# Tuning a nanobody against ribosomal protein eL22-like

The target was ribosomal protein eL22-like, from jawed vertebrates: MAPKKDKKPKKSTWKFNLDLTHAVEDGIFDSGNFEQFLREKVKVNGKTGNLGNVVHIERFKNKIIVVSEKQFSKRYLKYLTKKYLKKNNLRDWLRVVASDKETYELRYFQISQDEDESESED

The starting nanobody, numbered sequentially along its chain, was: EVQLVESGGGLVQPGGSLRLSCAASGFRIRYSFMSWVRQAPGKGLEWIGRIDMRGKTDYNPSLQSLVTISRDNSKNTLYLQMNSLRAEDTATYYCARILFITGEYDYWGQGTTVTVSS

Predicted starting complex, target first:
Amino acid sequence: MAPKKDKKPKKSTWKFNLDLTHAVEDGIFDSGNFEQFLREKVKVNGKTGNLGNVVHIERFKNKIIVVSEKQFSKRYLKYLTKKYLKKNNLRDWLRVVASDKETYELRYFQISQDEDESESED
Amino acid sequence: EVQLVESGGGLVQPGGSLRLSCAASGFRIRYSFMSWVRQAPGKGLEWIGRIDMRGKTDYNPSLQSLVTISRDNSKNTLYLQMNSLRAEDTATYYCARILFITGEYDYWGQGTTVTVSS
Repeated sequence: MAPKKDKKPKKSTWKFNLDLTHAVEDGIFDSGNFEQFLREKVKVNGKTGNLGNVVHIERFKNKIIVVSEKQFSKRYLKYLTKKYLKKNNLRDWLRVVASDKETYELRYFQISQDEDESESED
Repeated sequence: EVQLVESGGGLVQPGGSLRLSCAASGFRIRYSFMSWVRQAPGKGLEWIGRIDMRGKTDYNPSLQSLVTISRDNSKNTLYLQMNSLRAEDTATYYCARILFITGEYDYWGQGTTVTVSS
């Protein structure tokens, strides 16, 4: 009797990072306040305030780390971050930019006398 | 280690002019909101004005014609130009960083003293 075909392990953990370092250091962003916002707004099974052991949010220095045992998209994290920026009138100053496949960072919105953002290729 | 260090204070005659400097370290003035505040001897704090991240200024209406706030982002330095000085402008002058979210001042300089006297 031949053995069963081996199956590849399924990914069961999603991990994403937000780097808030520059904005916090310059006095524009409050990482502790943002961490609390995320804890209150992340939905699990369609409900907010339902993190339990499913979603873990850590703040280490000026970075936020989100680890989920249920499907959690990088785009959902970006959406929540943009919502926070809008709530706190930060959309004129900060934007959410992918720095790698698992990380977002906050970057300052280009103003007329800054280095042109169009020079920064992808 | 945010630090703010004011300089340029001293004795000046009535009608004179003076420029104060505030050297910042540990953060970038370019991306910050900054204020000038003064305290005359025996009095409370009086707000002079602020400058935002884009360089836009807003002033105490009673001082607006006498003061100008500017900055040099390459030197990470904030300035206060004062003109037509009077005896009542005698005070210790402070620069302070404004936390955007709360509007509170989280860091202050030690101050520089301006004395306007004949």

All structures and binding effects here were predicted by a model, so experiments might show something different.

## Round 1: R28Y

The first change put tyrosine in place of Arg28 in the nanobody's CDR1. The arginine lay against target Asp26, forming a salt bridge and a backbone hydrogen bond with it. Predicted affinity decreased sharply, and the starting design remained the parent, the best design so far. The variant could not be placed reliably on the target. Losing the charge pair probably contributed, and the bulky ring may also have fitted poorly.

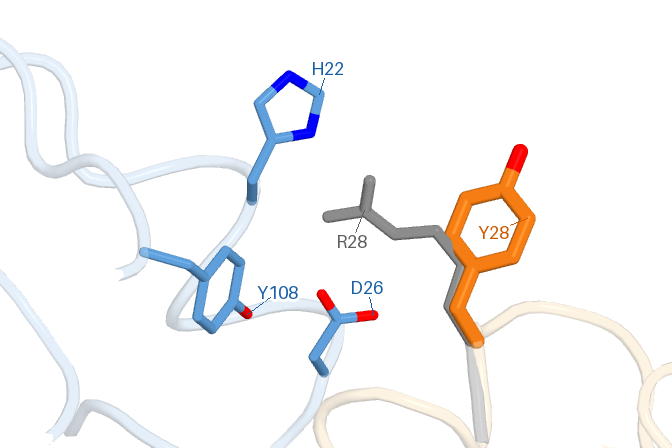
R28Y laid onto the parent's pose, with the old side chain in gray, the new one in orange, and target His22, Asp26 and Tyr108 in blue. These views use one predicted model apiece and draw its polar contacts as dashes; a bond that most other predictions lack is treated as absent in the text.

## Round 2: F100Y

Phe100 in CDR3 gained a hydroxyl group by becoming tyrosine. Its ring had rested among target Ile28, Asn89, Leu90 and Trp93, while its backbone hydrogen-bonded to that of target Gly27. Predicted binding was improved, and F100Y was carried forward.

Tyr100 kept the Gly27 bond and the contacts with Ile28 and Leu90, trading those with Asn89 and Trp93 for a hydrogen bond to the backbone of target Asn88. Elsewhere in the binder, Arg30 gained a salt bridge to target Glu115, while Phe33 and Ile101 lost contact with target Trp93 and Leu90, respectively. Either new polar interaction could have helped in this parent.

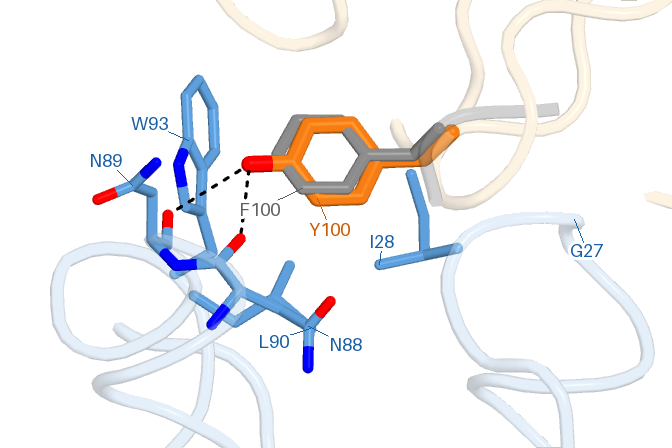
F100Y with target Gly27, Ile28, Asn88, Asn89, Leu90 and Trp93.

## Round 3: I98T

Ile98 in CDR3, which only grazed target Gly27, was changed to the smaller, more polar threonine. The variant was expected to be a much weaker binder and was dropped. It had no dependable binding pose, and so faint an original contact did not explain the size of the effect.

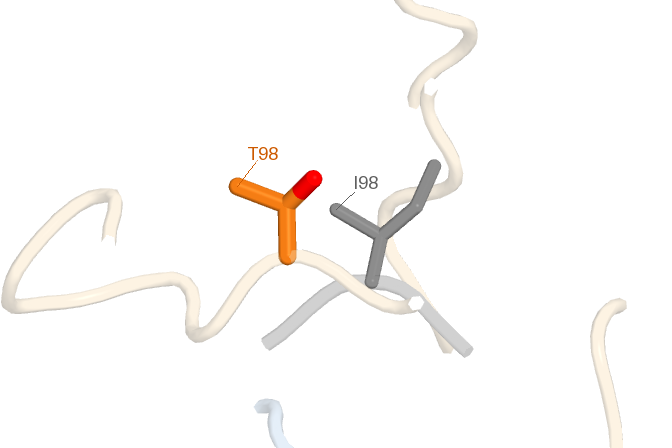
I98T, with no target residue close enough to be drawn.

## Round 4: R97N

Asparagine replaced Arg97, a CDR3 residue that hydrogen-bonded to the backbone of target Glu25. This was predicted to impair binding severely, so the parent kept its arginine. No convincing complex emerged. Asparagine can also donate hydrogen bonds, but it was probably too short to make this one, and it offered no positive charge to an acidic stretch of the target.

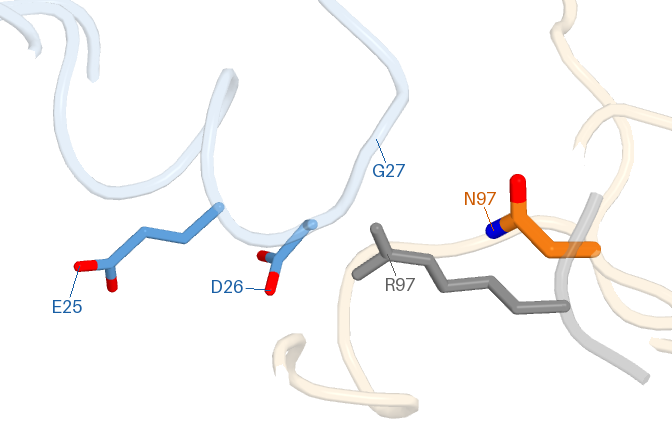
R97N beside target Glu25, Asp26 and Gly27.

## Round 5: F27K

In CDR1, Phe27 lightly brushed target Glu25 and Asp26 and was exchanged for lysine. Predicted affinity increased greatly, and F27K/F100Y became the parent.

Lys27 itself made only a glancing contact with Glu25. Farther away, binder Phe33 and Tyr100 both settled against target Trp93. Binder Arg28 kept only its salt bridge to Asp26, and binder Arg30 lost its bridge to target Glu115. A positive charge may have suited the acidic neighborhood better than an aromatic ring, or the benefit may have come indirectly through the packing around Trp93.

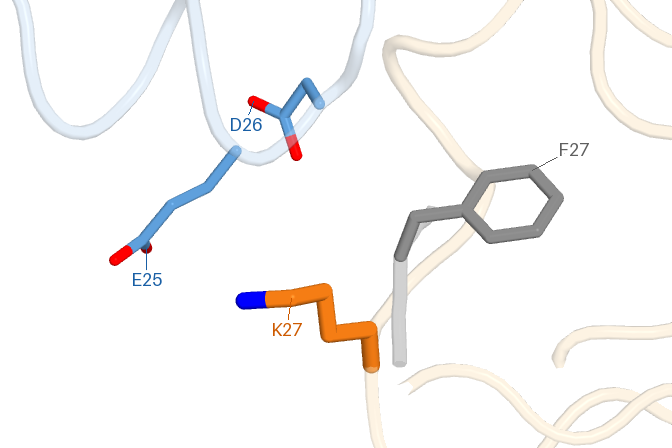
F27K near target Glu25 and Asp26.

## Round 6: I29F

Ile29 in CDR1, which had no lasting contact with the target, became phenylalanine. Predicted binding was essentially unchanged, and the parent was retained. The new ring found no steady partner either. Nearby contacts shifted: binder Arg28 leaned on target His22 and Asp26, for example, while binder Ser32 lost its hydrogen bond to the Asp26 backbone. Such gains and losses may have canceled out.

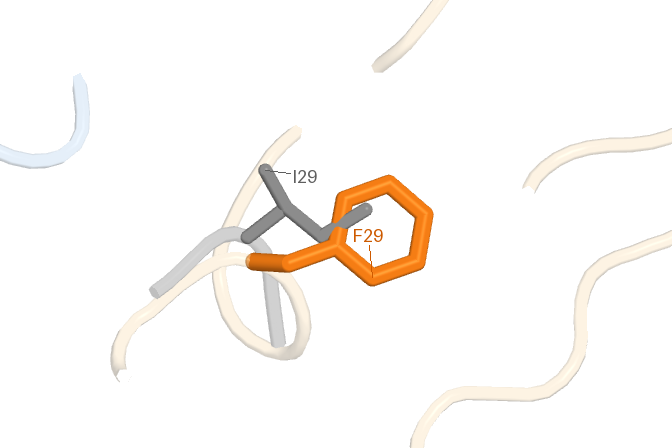
I29F, with no target residue near enough to show.

## Round 7: Y31E

Glutamate took the place of Tyr31, a CDR1 residue lying against target Asp26, Tyr108 and Ile111. The change was predicted to be very harmful and was not kept. The variant's position on the target was uncertain, but a plausible reason was that it removed an aromatic packing surface while bringing a negative charge close to Asp26.

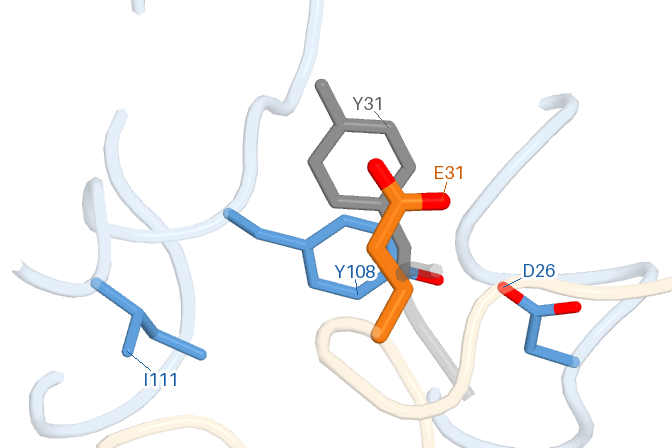
Y31E with target Asp26, Tyr108 and Ile111.

## Round 8: I98T

Threonine was tried again at CDR3 position 98, now in the F27K/F100Y parent, where Ile98 still only skimmed target Gly27. This time it was predicted to be harmless, though without a gain it was not adopted. Thr98 made the same faint contact, and binder Ile101 lost touch with target Asn33. The two parents differed only by F27K, which suggested that Lys27 made the interface more tolerant. A result in one background need not hold in another.

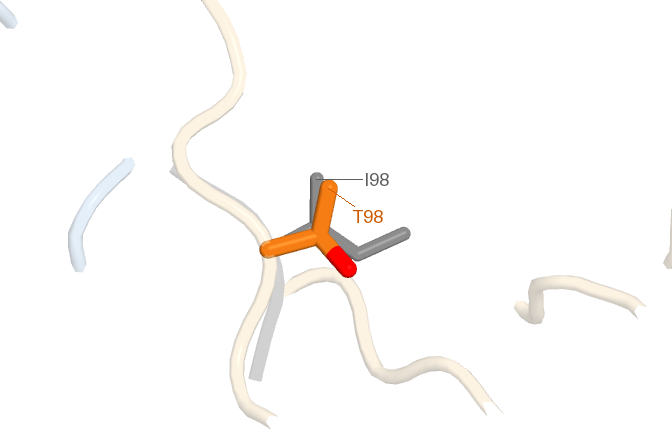
I98T, with no target residue within drawing range.

## Round 9: R97S

Arg97 in CDR3, still hydrogen-bonded to the backbone of target Glu25, was shortened to serine. Predicted binding was greatly reduced, and the parent stood. As with asparagine, no trustworthy pose was found. Both results implied that polarity alone was insufficient here, and that arginine's reach, charge or both mattered.

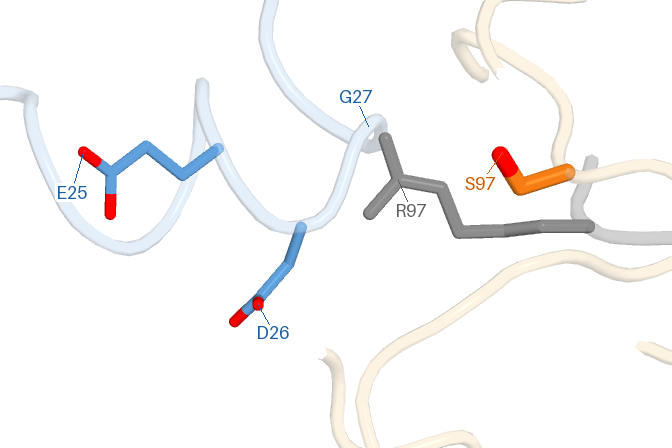
R97S beside target Glu25, Asp26 and Gly27.

## Round 10: R28I

Isoleucine was substituted for Arg28, the CDR1 salt-bridge partner of target Asp26. This variant was expected to be a weaker binder and was set aside. The isoleucine scarcely reached Asp26. Like tyrosine earlier, it was uncharged, which supported the idea that this position worked through charge pairing.

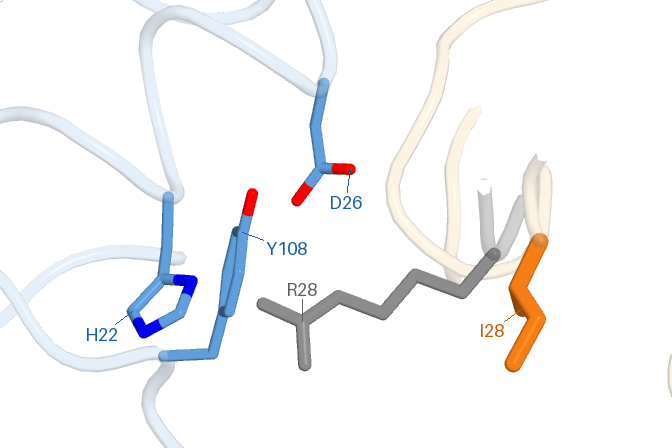
R28I with target His22, Asp26 and Tyr108.

## Round 11: Y100F

Tyr100 in CDR3 was returned to phenylalanine. In this parent it nestled against target Ile28, Leu90 and Trp93 and hydrogen-bonded to the backbones of Gly27, Asn88 and Asn89. Predicted affinity stayed about level, and tyrosine was kept.

Phe100 lost the bonds to Asn88 and Asn89 but preserved the rest and packed against Asn89. Binder Asp52 also met target Trp93, while binder Ile101 left target Asn33. With Lys27 present, the hydroxyl appeared dispensable despite its earlier benefit.

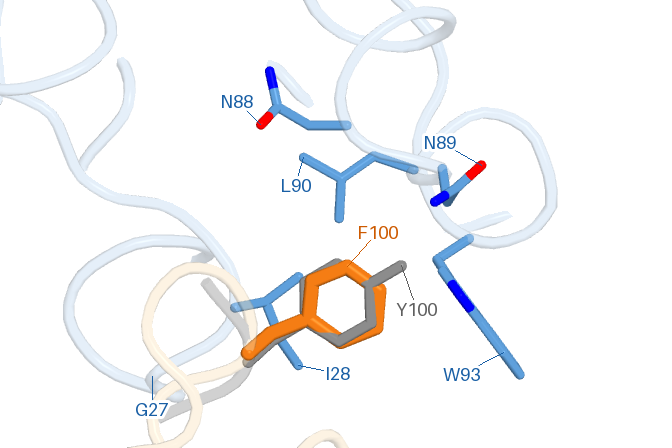
Y100F with target Gly27, Ile28, Asn88, Asn89, Leu90 and Trp93.

## Round 12: G55P

Gly55 in CDR2 made no consistent target contact and was replaced with proline. The change was predicted to be neutral and was not carried forward. Pro55 also stayed clear of the target, and the other contacts held, so the loop apparently accommodated a more rigid residue.

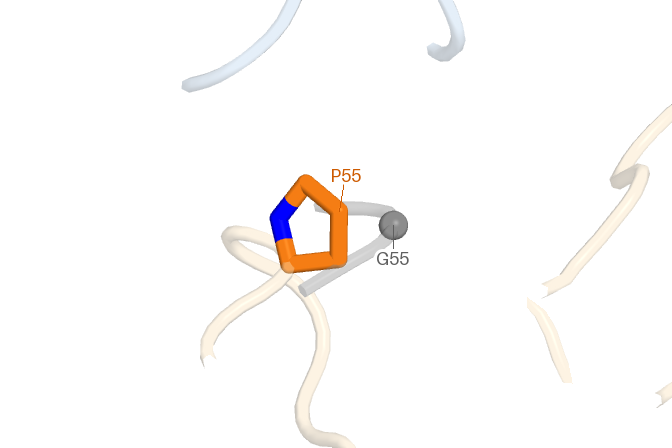
G55P, with no target residue close enough to appear.

## Round 13: Y100I

Isoleucine replaced Tyr100, removing the CDR3 ring that lay on target Ile28, Leu90 and Trp93. Predicted binding was about the same, leaving the parent in place. Ile100 kept the backbone bond to target Gly27 and the packing with Ile28 and Leu90, but lost Trp93 and the bonds to target Asn88 and Asn89. Binder Arg97 gained contact with target Asp26. All three residues tried at position 100 shared the Gly27 bond and hydrophobic packing, which were probably the essential features.

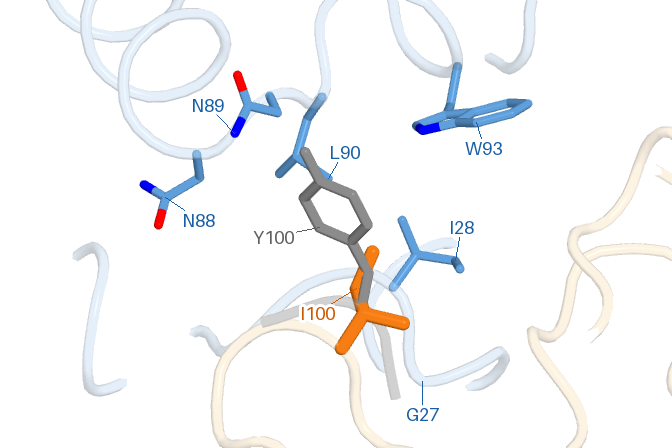
Y100I among target Gly27, Ile28, Asn88, Asn89, Leu90 and Trp93.

## Round 14: L99F

Leu99 in CDR3, which rested on target Gly27, was enlarged to phenylalanine. The variant was expected to bind about as well as the parent and was not adopted. Phe99 covered more of the target, reaching its Phe29 and Asp30 as well as Gly27. However, binder Tyr100 lost its bond to target Asn88, and binder Ile101 lost target Asn33. The added packing may have been offset by these losses next door.

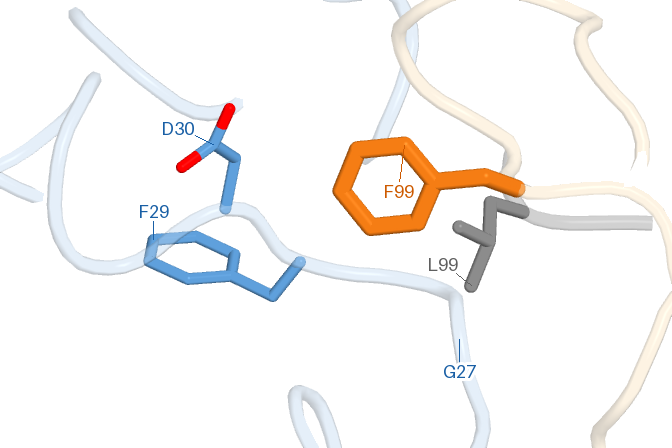
L99F with target Gly27, Phe29 and Asp30.

## Round 15: M53F

Met53 in CDR2 sat in a hydrophobic patch formed by target Ile28, Trp93, Tyr108 and Ile111. When it became phenylalanine, predicted affinity decreased, so methionine stayed. Phe53 touched only Ile28 and Trp93, and binder Tyr100 lost both its Trp93 contact and its bond to target Asn89. The flexible methionine probably followed the shape of this patch better than a rigid ring could.

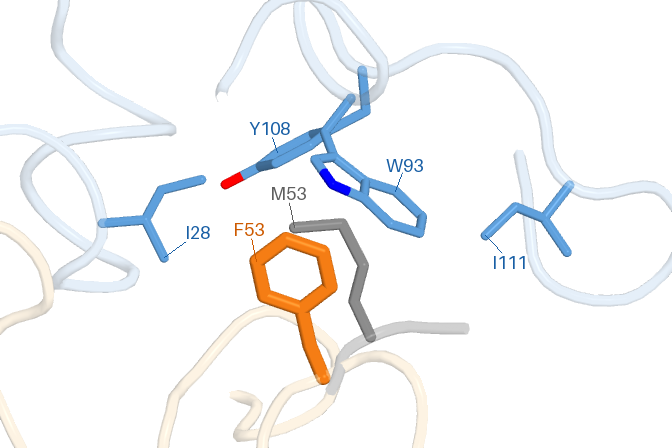
M53F with target Ile28, Trp93, Tyr108 and Ile111.

## Round 16: Y31W

Tryptophan replaced Tyr31, the CDR1 ring against target Asp26, Tyr108 and Ile111. The change was predicted to impair binding and was discarded. Trp31 held on to Asp26 and Tyr108 but lost Ile111, and binder Arg28 lost its salt bridge to Asp26. Keeping an aromatic ring cost less than introducing glutamate, but the larger ring may have disturbed the neighboring charge pair.

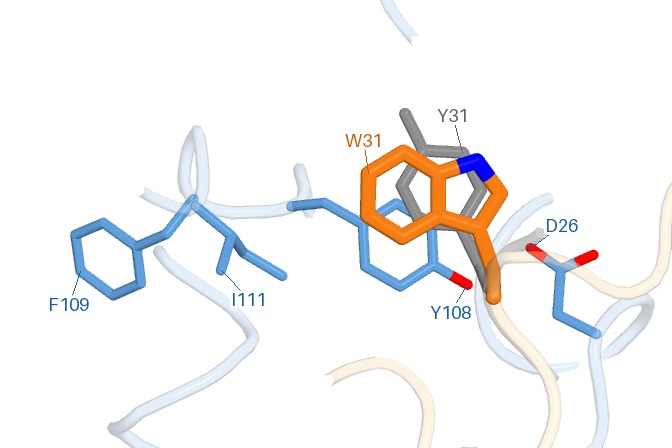
Y31W with target Asp26, Tyr108, Phe109 and Ile111.

## The resulting design: F27K/F100Y

The best design overall carried F27K/F100Y and was expected to be a much stronger binder than the start, although its interface was modelled with only moderate confidence.

Its sequence was: EVQLVESGGGLVQPGGSLRLSCAASGKRIRYSFMSWVRQAPGKGLEWIGRIDMRGKTDYNPSLQSLVTISRDNSKNTLYLQMNSLRAEDTATYYCARILYITGEYDYWGQGTTVTVSS

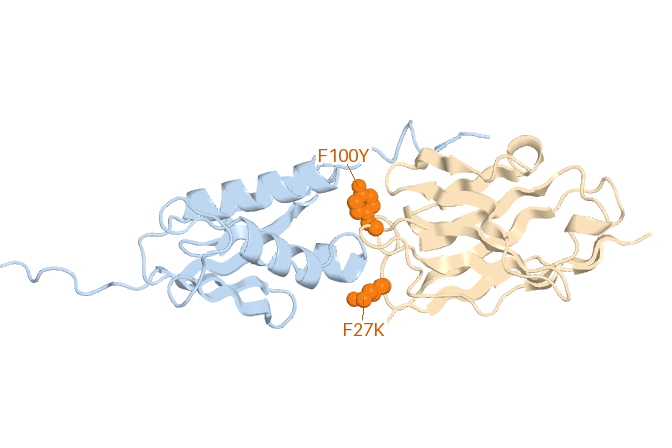
The whole final complex, with the target in pale blue, the binder in pale orange, and the F27K/F100Y side chains as orange spheres.

## What the predictions favored

Near target Glu25 and Asp26, the predictions favored long, positively charged binder side chains: Arg28 for a salt bridge, Arg97 for a hydrogen bond to the target backbone, and Lys27 despite its minimal direct contact.

On the hydrophobic surface formed by target Ile28, Leu90, Trp93, Tyr108 and Ile111, they favored tyrosine at binder position 31 and a flexible methionine at 53, with Phe33 adding packing that was never tested by a change. Position 100 paired its backbone with target Gly27 and, once Lys27 was present, accepted tyrosine, phenylalanine or isoleucine. The changes tried at binder positions 29, 55 and 99 made little predicted difference.

The predictions argued against uncharged replacements for binder Arg28 or Arg97, an acidic or larger residue at 31, and a rigid ring at 53. They also called for caution with threonine at 98, which was tolerated only alongside Lys27.